The target was a TrmB family transcriptional regulator from an unclassified Halorussus.

Target sequence: MVDTDNQEQAAGLLQQLGLKEYEARCFVALTRKATATAKEISEIADVPRTRVYDAIRVLEAQGLVEIQHTNPRQYRAVPSTRPPRPSVGSTNPAWTNFERP

Starting binder: PSEIERRLEAMSPEEILELLRRLAAAARDRGYPEAARSITAFYALFREALEKGYISSGLLRIGKRVALEAIRELQ

Computed backbone of the complex, before any changes:
Amino acid sequence: MVDTDNQEQAAGLLQQLGLKEYEARCFVALTRKATATAKEISEIADVPRTRVYDAIRVLEAQGLVEIQHTNPRQYRAVPSTRPPRPSVGSTNPAWTNFERP
Amino acid sequence: PSEIERRLEAMSPEEILELLRRLAAAARDRGYPEAARSITAFYALFREALEKGYISSGLLRIGKRVALEAIRELQ
């Protein structure tokens, strides 16, 4: 059962894997809601709206989310039929670099 | 990549979900309650996403990474 405590625990696990706090919270929000505006992400993730944009930019750079060019702009996690693409020159997105012993 | 990494890469979302359930139980049985709690919470998120059809490629990759780390810790 996913509740607020489970949402926070899942975000904590993502942080252990290499995402920063606000990035993890925003990604969890987008896993729970198929598409969302920055305002909606802010409300679900409990992240200040001004910080949502930077978190989403990081997630987008890692191929984890994509922008839908609607009015207002919406975001969604990249669908499973289109795998995320790492940035040029990197085969290890931040979440895959969690190799601290 | 290790053999475990290869096997995880080939797994379906449904197989990853079942693996996460088993890993959470194993962590609890071996006396790792914080890991068990964290894996159980992630399992619940993953299950919800699967039931709603929201499994993204990123969530699947993260789920495989969670499973890999749990396997490595539980050896």
């Amino acid at each position: 059962m996913v509740d607020t405590d489970n949402q926070e625990q899942a975000a904590g696990l993502l942080q252990q894997l290499g995402l920063k706090e606000y990035e993890a919270r925003c990604f969890v929000a987008l896993t729970r809601k198929a598409t969302a505006t920055a305002k909606e992400i802010s409300e679900i993730a409990d992240v200040p709206r001004t910080r949502v944009y930077d978190a989403i930019r990081v997630l987008e750079a890692q191929g984890l989310v994509e922008i839908q060019h609607t009015n207002p702009r919406q975001y969604r996690a990249v669908p499973s039929t289109r795998p995320p693409r790492p940035s040029v020159g990197s085969t290890n997105p931040a979440w895959t670099n969690f190799e601290r012993p | 990549p290790s053999e475990i990494e290869r096997r995880l890469e080939a797994m379906s979302p449904e197989e990853i979900l079942e693996l996460l359930r088993r890993l959470a139980a194993a962590a609890r049985d071996r006396g790792y309650p914080e890991a068990a709690r964290s894996i159980t919470a992630f399992y619940a998120l993953f299950r919800e996403a699967l039931e709603k059809g929201y499994i993204s490629s990123g969530l699947l990759r993260i789920g495989k990474r969670v499973a890999l780390e749990a396997i490595r810790e539980l050896q």

All structures and binding outcomes described here were computed, and none was measured in an experiment.

The first mutant of the starting binder, which served as the reference, was F42Q+R65K. F42 in helix 3 had rested on target L13, while R65 in helix 4 had touched target L17 and F98 and hydrogen-bonded to the F98 backbone. The predicted effect was strongly negative. No reliable complex emerged, possibly because polar glutamine covered L13 poorly, although the shorter lysine may have shared the blame.

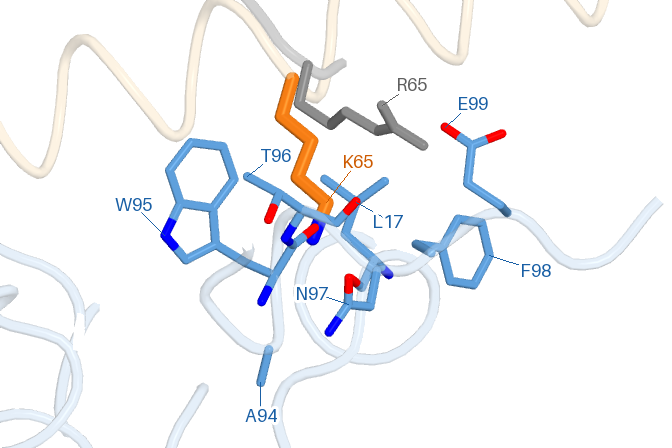
R65K overlaid on the earlier pose near target L17 and F98, with the old side chain gray, the new one orange and target residues blue. In every panel, a dashed line is a polar contact in that particular model; the text counts only contacts that most of the models share.

In E48R+E69H, helix 3 residue E48 had touched target V2 and formed a salt bridge with target R32, whereas E69 in helix 4 had only grazed target L17 and F98. This mutant was a far poorer predicted binder. H69 hydrogen-bonded to target Q16, but the salt bridge was gone, and placing one arginine beside another probably outweighed the new bond.

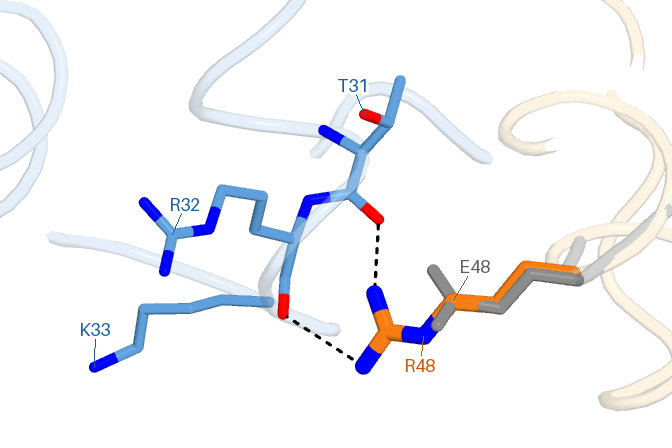
E48R near target T31, R32 and K33, with the old binder overlaid on the new pose.

K52V+I55K replaced a helix 3 lysine that brushed target R32 and a loop isoleucine whose backbone bonded to target S80. A large predicted loss followed. K55 still bonded to S80, but V52 made no lasting contact, and binder Y54 left target R32 and K33 for T31, suggesting a disturbed loop.

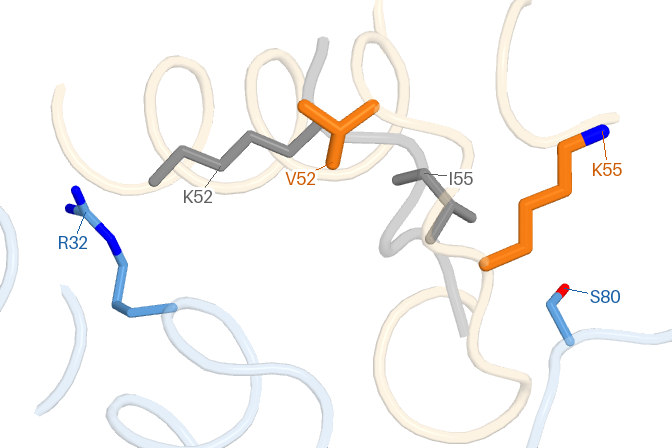
K52V and I55K with target R32 and S80.

F42I+L45S altered two helix 3 residues, F42 against target L13 and L45 against target V28, T31 and R32. By the model, the mutant was much less likely to bind. It could not be placed with confidence, plausibly because both swaps removed nonpolar bulk from the helix's binding face.

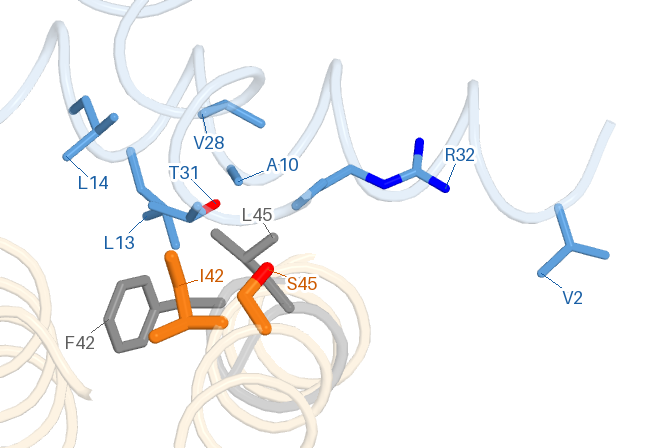
F42I and L45S with target L13, V28, T31 and R32.

F42Y+R65M changed the ring on target L13 and the arginine on target L17 and F98. The result was a predicted gain, and this mutant became the reference. Y42 stayed on L13, M65 had no stable partner, and binder Y32 and A35 reached target F98, with A35 also meeting N97. Tyrosine preserved aromatic packing, and the new contacts may have helped, but neither swap could be credited alone.

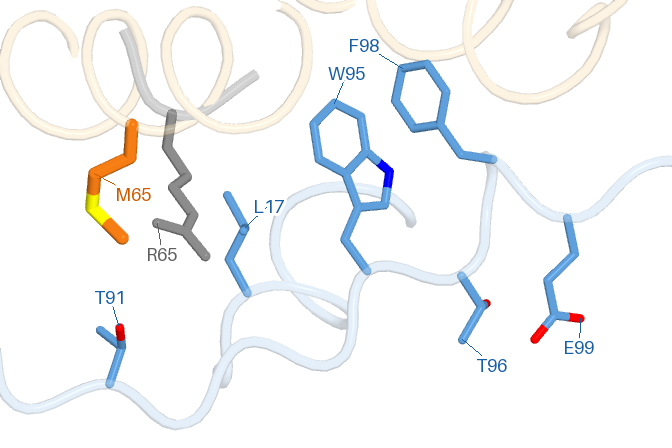
R65M with target L17, W95 and F98.

A49D+V66E put acids in place of A49, which lightly touched target T31 from helix 3, and V66, which lay against target L13 and W95 from helix 4. The pair was predicted to be very harmful. The model found no dependable binding mode, consistent with the cost of burying charge against a hydrophobic surface.

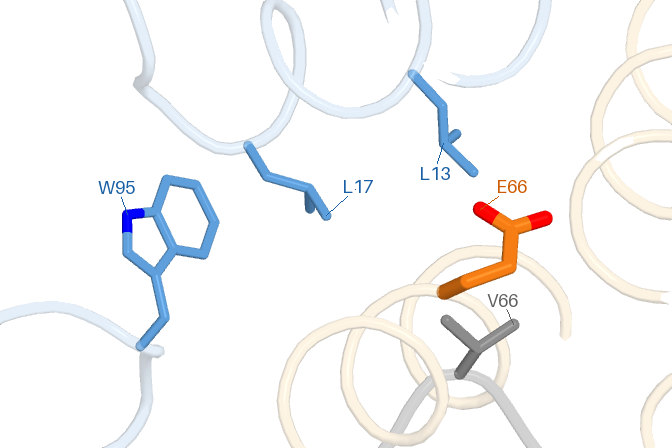
V66E with target L13, L17 and W95.

Y42F+S57G restored phenylalanine opposite target L13 and removed the side chain of S57, whose backbone paired with that of target V78 at the start of helix 4. The predicted loss was large. Both contacts survived, but the binder shifted, and its Y32 and A35 lost their contacts with target N97 and F98. The missing tyrosine hydroxyl, glycine's flexibility or both may have been responsible.

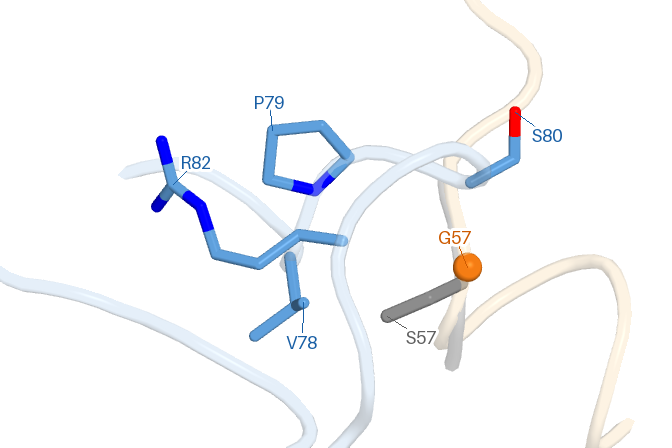
S57G with target V78, P79 and S80.

S38Q+A41G lay in helix 3, where S38 had touched target L13 and hydrogen-bonded to N97, and A41 had sat against target N6 and Q9. This was a better predicted binder, and both swaps were carried forward. Q38 remained on L13 and G41 made only faint contact, while binder A44 gained target N6 and binder L45 gained target T31. Removing the methyl group may have let the helix settle closer.

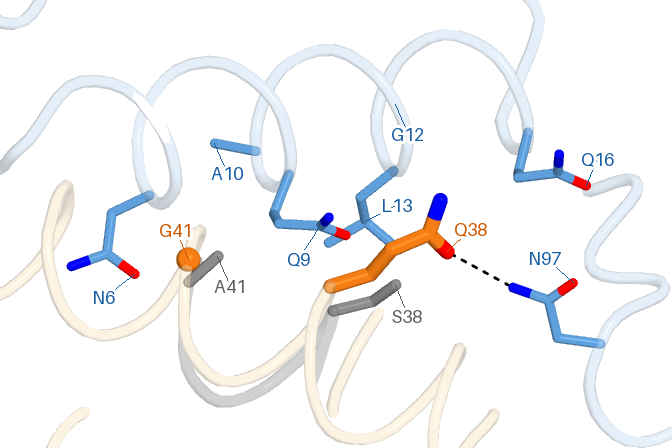
S38Q and A41G with target N6, Q9, L13 and N97.

L45Y+L59S replaced two leucines that met at target T31, L59 from helix 4 and L45, which also touched target V28 and R32. The predicted effect was sharply negative. No convincing complex formed; tyrosine may have been too large for the site, and serine too small and polar to cover it.

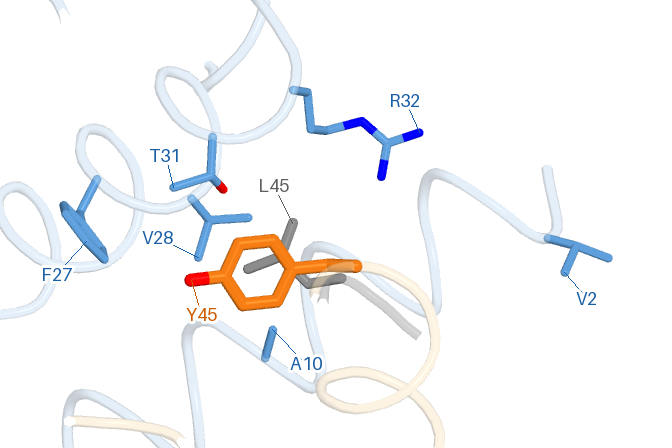
L45Y with target V28, T31 and R32.

In Y54R+E69R, loop residue Y54 had leaned on target R32 and A34, and E69 had lacked a steady partner. The swaps were predicted to be helpful and entered the reference. R54 kept the A34 contact and hydrogen-bonded to the R32 backbone, while R69 lay against target Q16 and bonded to it. Long hydrogen-bond donors apparently suited these polar edges of the site.

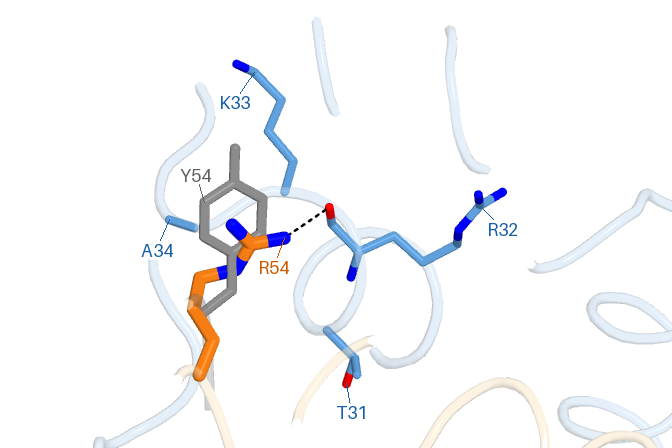
Y54R with target R32, K33 and A34.

G58A+I62V redistributed bulk in helix 4, where G58 had skimmed target F27, L64 and V78, and I62 had pressed on target L14 and F27. The mutant was a poorer predicted binder. A58 engaged F27 and L64, but V62 exchanged L14 for target W95, and binder Y42 and L45 lost target L13 and T31, respectively. Repacking one helix may have loosened the other.

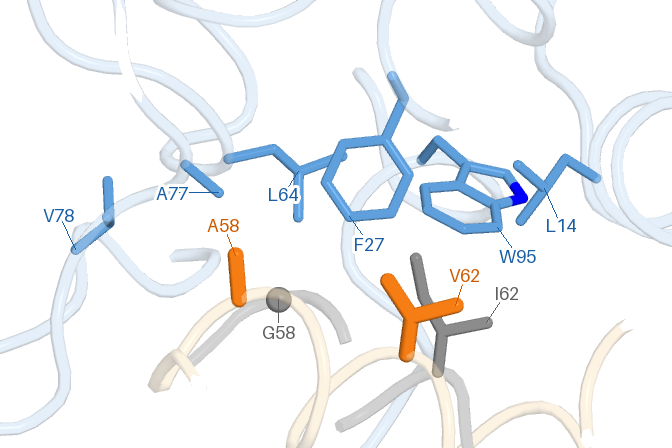
G58A and I62V with target L14, F27, L64 and W95.

E48Y+S56V replaced the glutamate that contacted target V2 and R32 and the loop serine beside target A77. Binding became less likely, according to the model. Y48 touched target M1 and V2, and V56 added target P79, but the salt bridge vanished, as did binder R54's bond to target R32. The added nonpolar contact seemingly did not repay those losses.

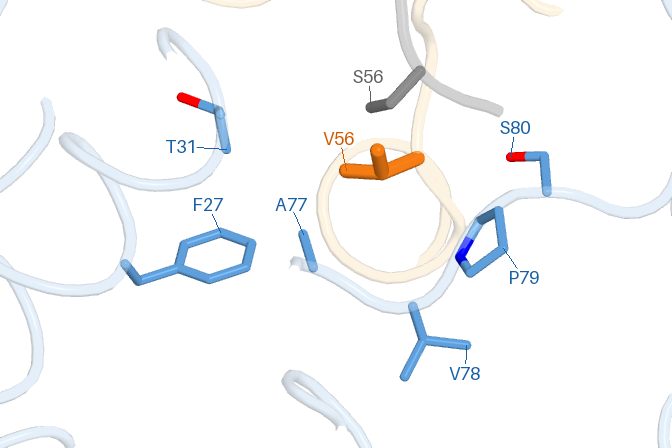
S56V with target A77 and P79.

In E34Q+Q38L, both in helix 3, E34 had scarcely reached target Q9 and Q38 had rested on target L13. The pair was predicted to be harmless but offered no gain, so the reference stood. L38 spread over target Q9, G12, L13 and N97, a benefit perhaps offset as binder I62 left target F27 and binder R69 lost its bond to target Q16.

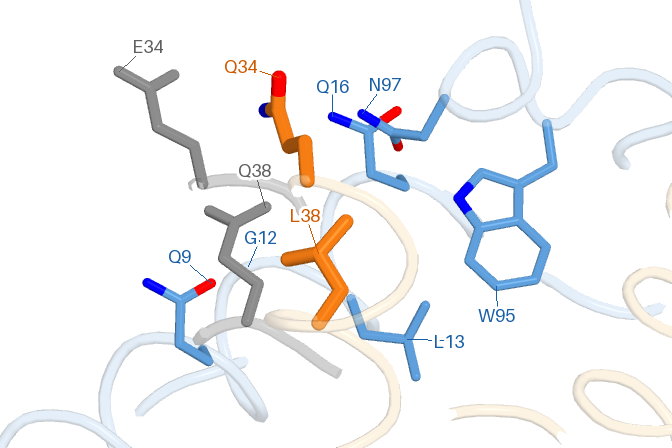
E34Q and Q38L with target Q9, G12, L13 and N97.

Y42E+L45I exchanged the tyrosine on target L13 and the leucine on target V28, T31 and R32. It gave a much poorer predicted binder, for which no trustworthy arrangement was found. A charge against L13 was a likely cause, though isoleucine's branching near the backbone may also have fitted badly.

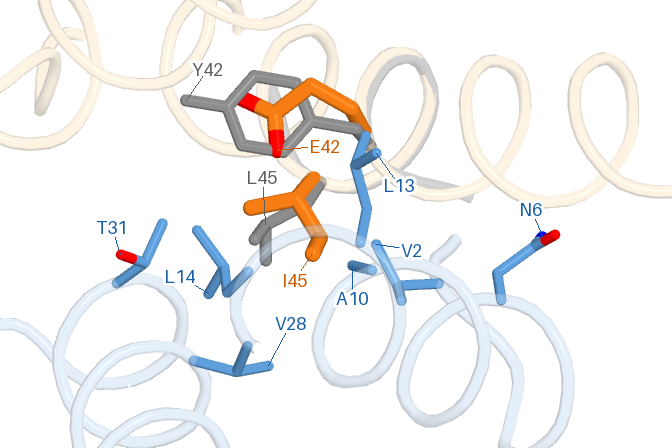
Y42E and L45I overlaid on the earlier pose near target L13, V28 and T31.

E48D+R69P shortened the acid paired with target R32 and replaced the arginine bonded to target Q16. The predicted effect was negative. D48 still touched target V2 but formed no salt bridge, and P69 made no consistent contact. Aspartate was probably too short to reach R32, and proline may also have strained helix 4.

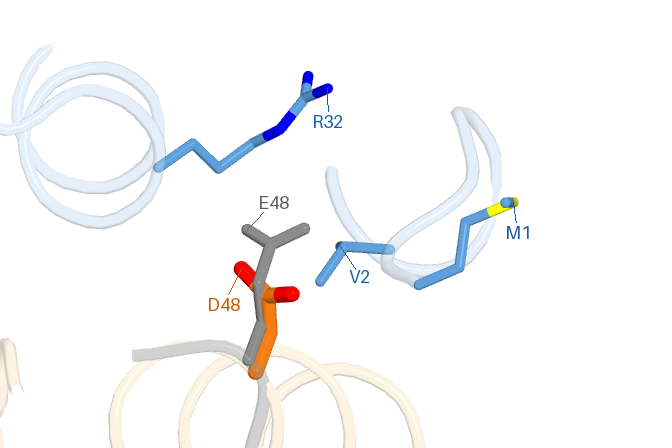
E48D with target M1, V2 and R32.

E34Q+R61K involved two marginal contacts, E34 near target Q9 and helix 4 residue R61 near target Q62, L64 and T96. The predicted effect was neutral, and neither swap was kept. K61 lay on target W95 and F98, and binder R37 formed a salt bridge with target D5, but binder I62 lost target F27, possibly cancelling any benefit.

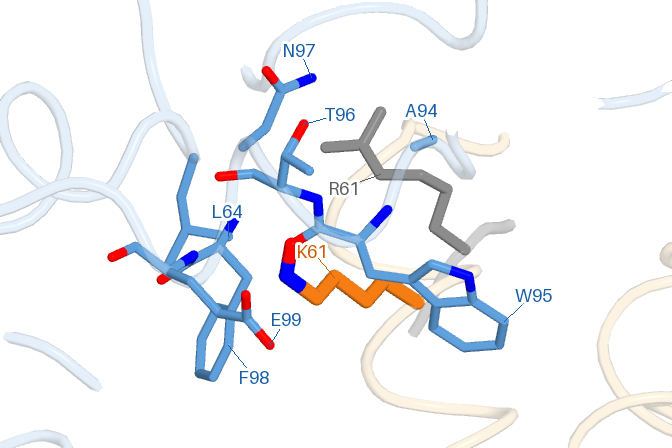
R61K with target L64, W95 and F98.

S56L+R61N changed the serine against target A77 and the same loosely engaged arginine. By the model, binding was about as likely as before, and the reference was retained. L56 added target T31, and the binder moved, with its R54 bonding to the backbone of target L30 and T31 instead of R32. The shift appeared to trade one set of contacts for a comparable one.

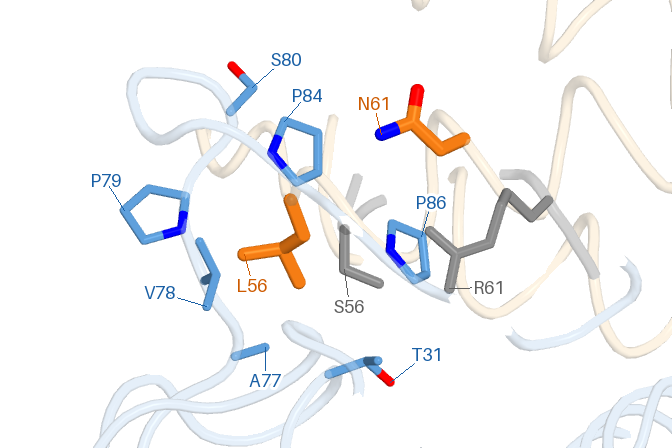
S56L and R61N with target T31, A77 and P84.

In I55E+R69P, I55 had bonded through its backbone to target S80, and R69 had engaged target Q16. The outcome was a predicted loss. E55 kept the backbone pairing, while P69 touched target T96 and F98 instead of Q16, and binder L45 and I62 lost target T31 and F27, respectively. Helix distortion by proline would fit both mutants that carried it, although it was never tested alone.

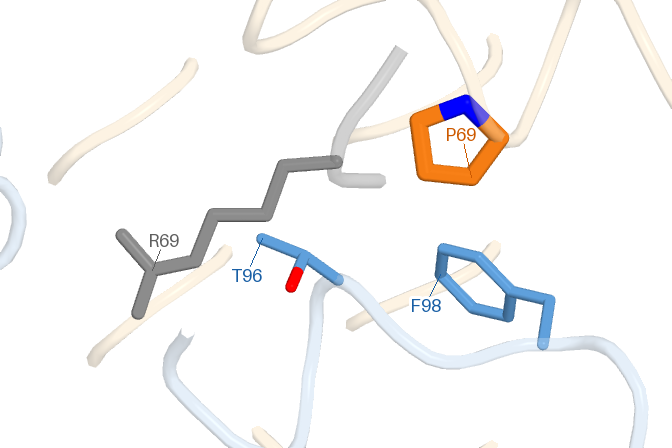
R69P near target T96 and F98, with the old binder overlaid on the new pose.

The best design overall carried S38Q+A41G+F42Y+Y54R+R65M+E69R. It was a far better predicted binder than the starting design, and its interface was modelled with confidence.

Final binder: PSEIERRLEAMSPEEILELLRRLAAAARDRGYPEAARQITGYYALFREALEKGRISSGLLRIGKMVALRAIRELQ

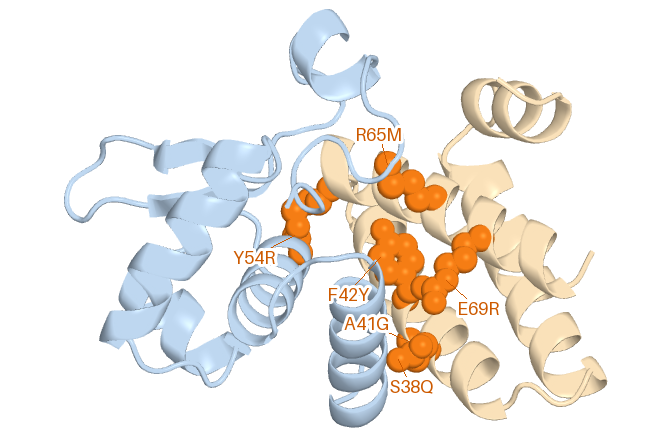
The whole final complex, with the target pale blue, the binder pale orange and side chains that differ from the start as orange spheres.

For this target, the predictions favored a hydrophobic core built from two binder helices. It called for an aromatic ring at position 42, tyrosine in the best design, and a nonpolar residue such as valine at 66, both against target L13. Leucines at 45 and 59 covered target T31, isoleucine at 62 met target L14 and F27, and methionine at 65 ended up against target W95. Glycine at 41 with glutamine at 38 suited the face toward target N6, Q9 and L13. Because swaps always came in pairs, these individual preferences remain inferences.

Around that core, the predictions favored polar side chains with enough reach: glutamate at binder position 48 for the salt bridge to target R32, and arginines at 54 and 69 for the target's R32 backbone and Q16. The binder backbone at 55 and 57 paired with target S80 and V78. The changes to avoid, by the model, were charged or small polar residues in the core, reshaping binder L45, breaking the salt bridge, charge at 55, glycine at 57 and proline at 69. Extra contacts brought no predicted gain when they came at the expense of those made by binder Y42, L45 or E48.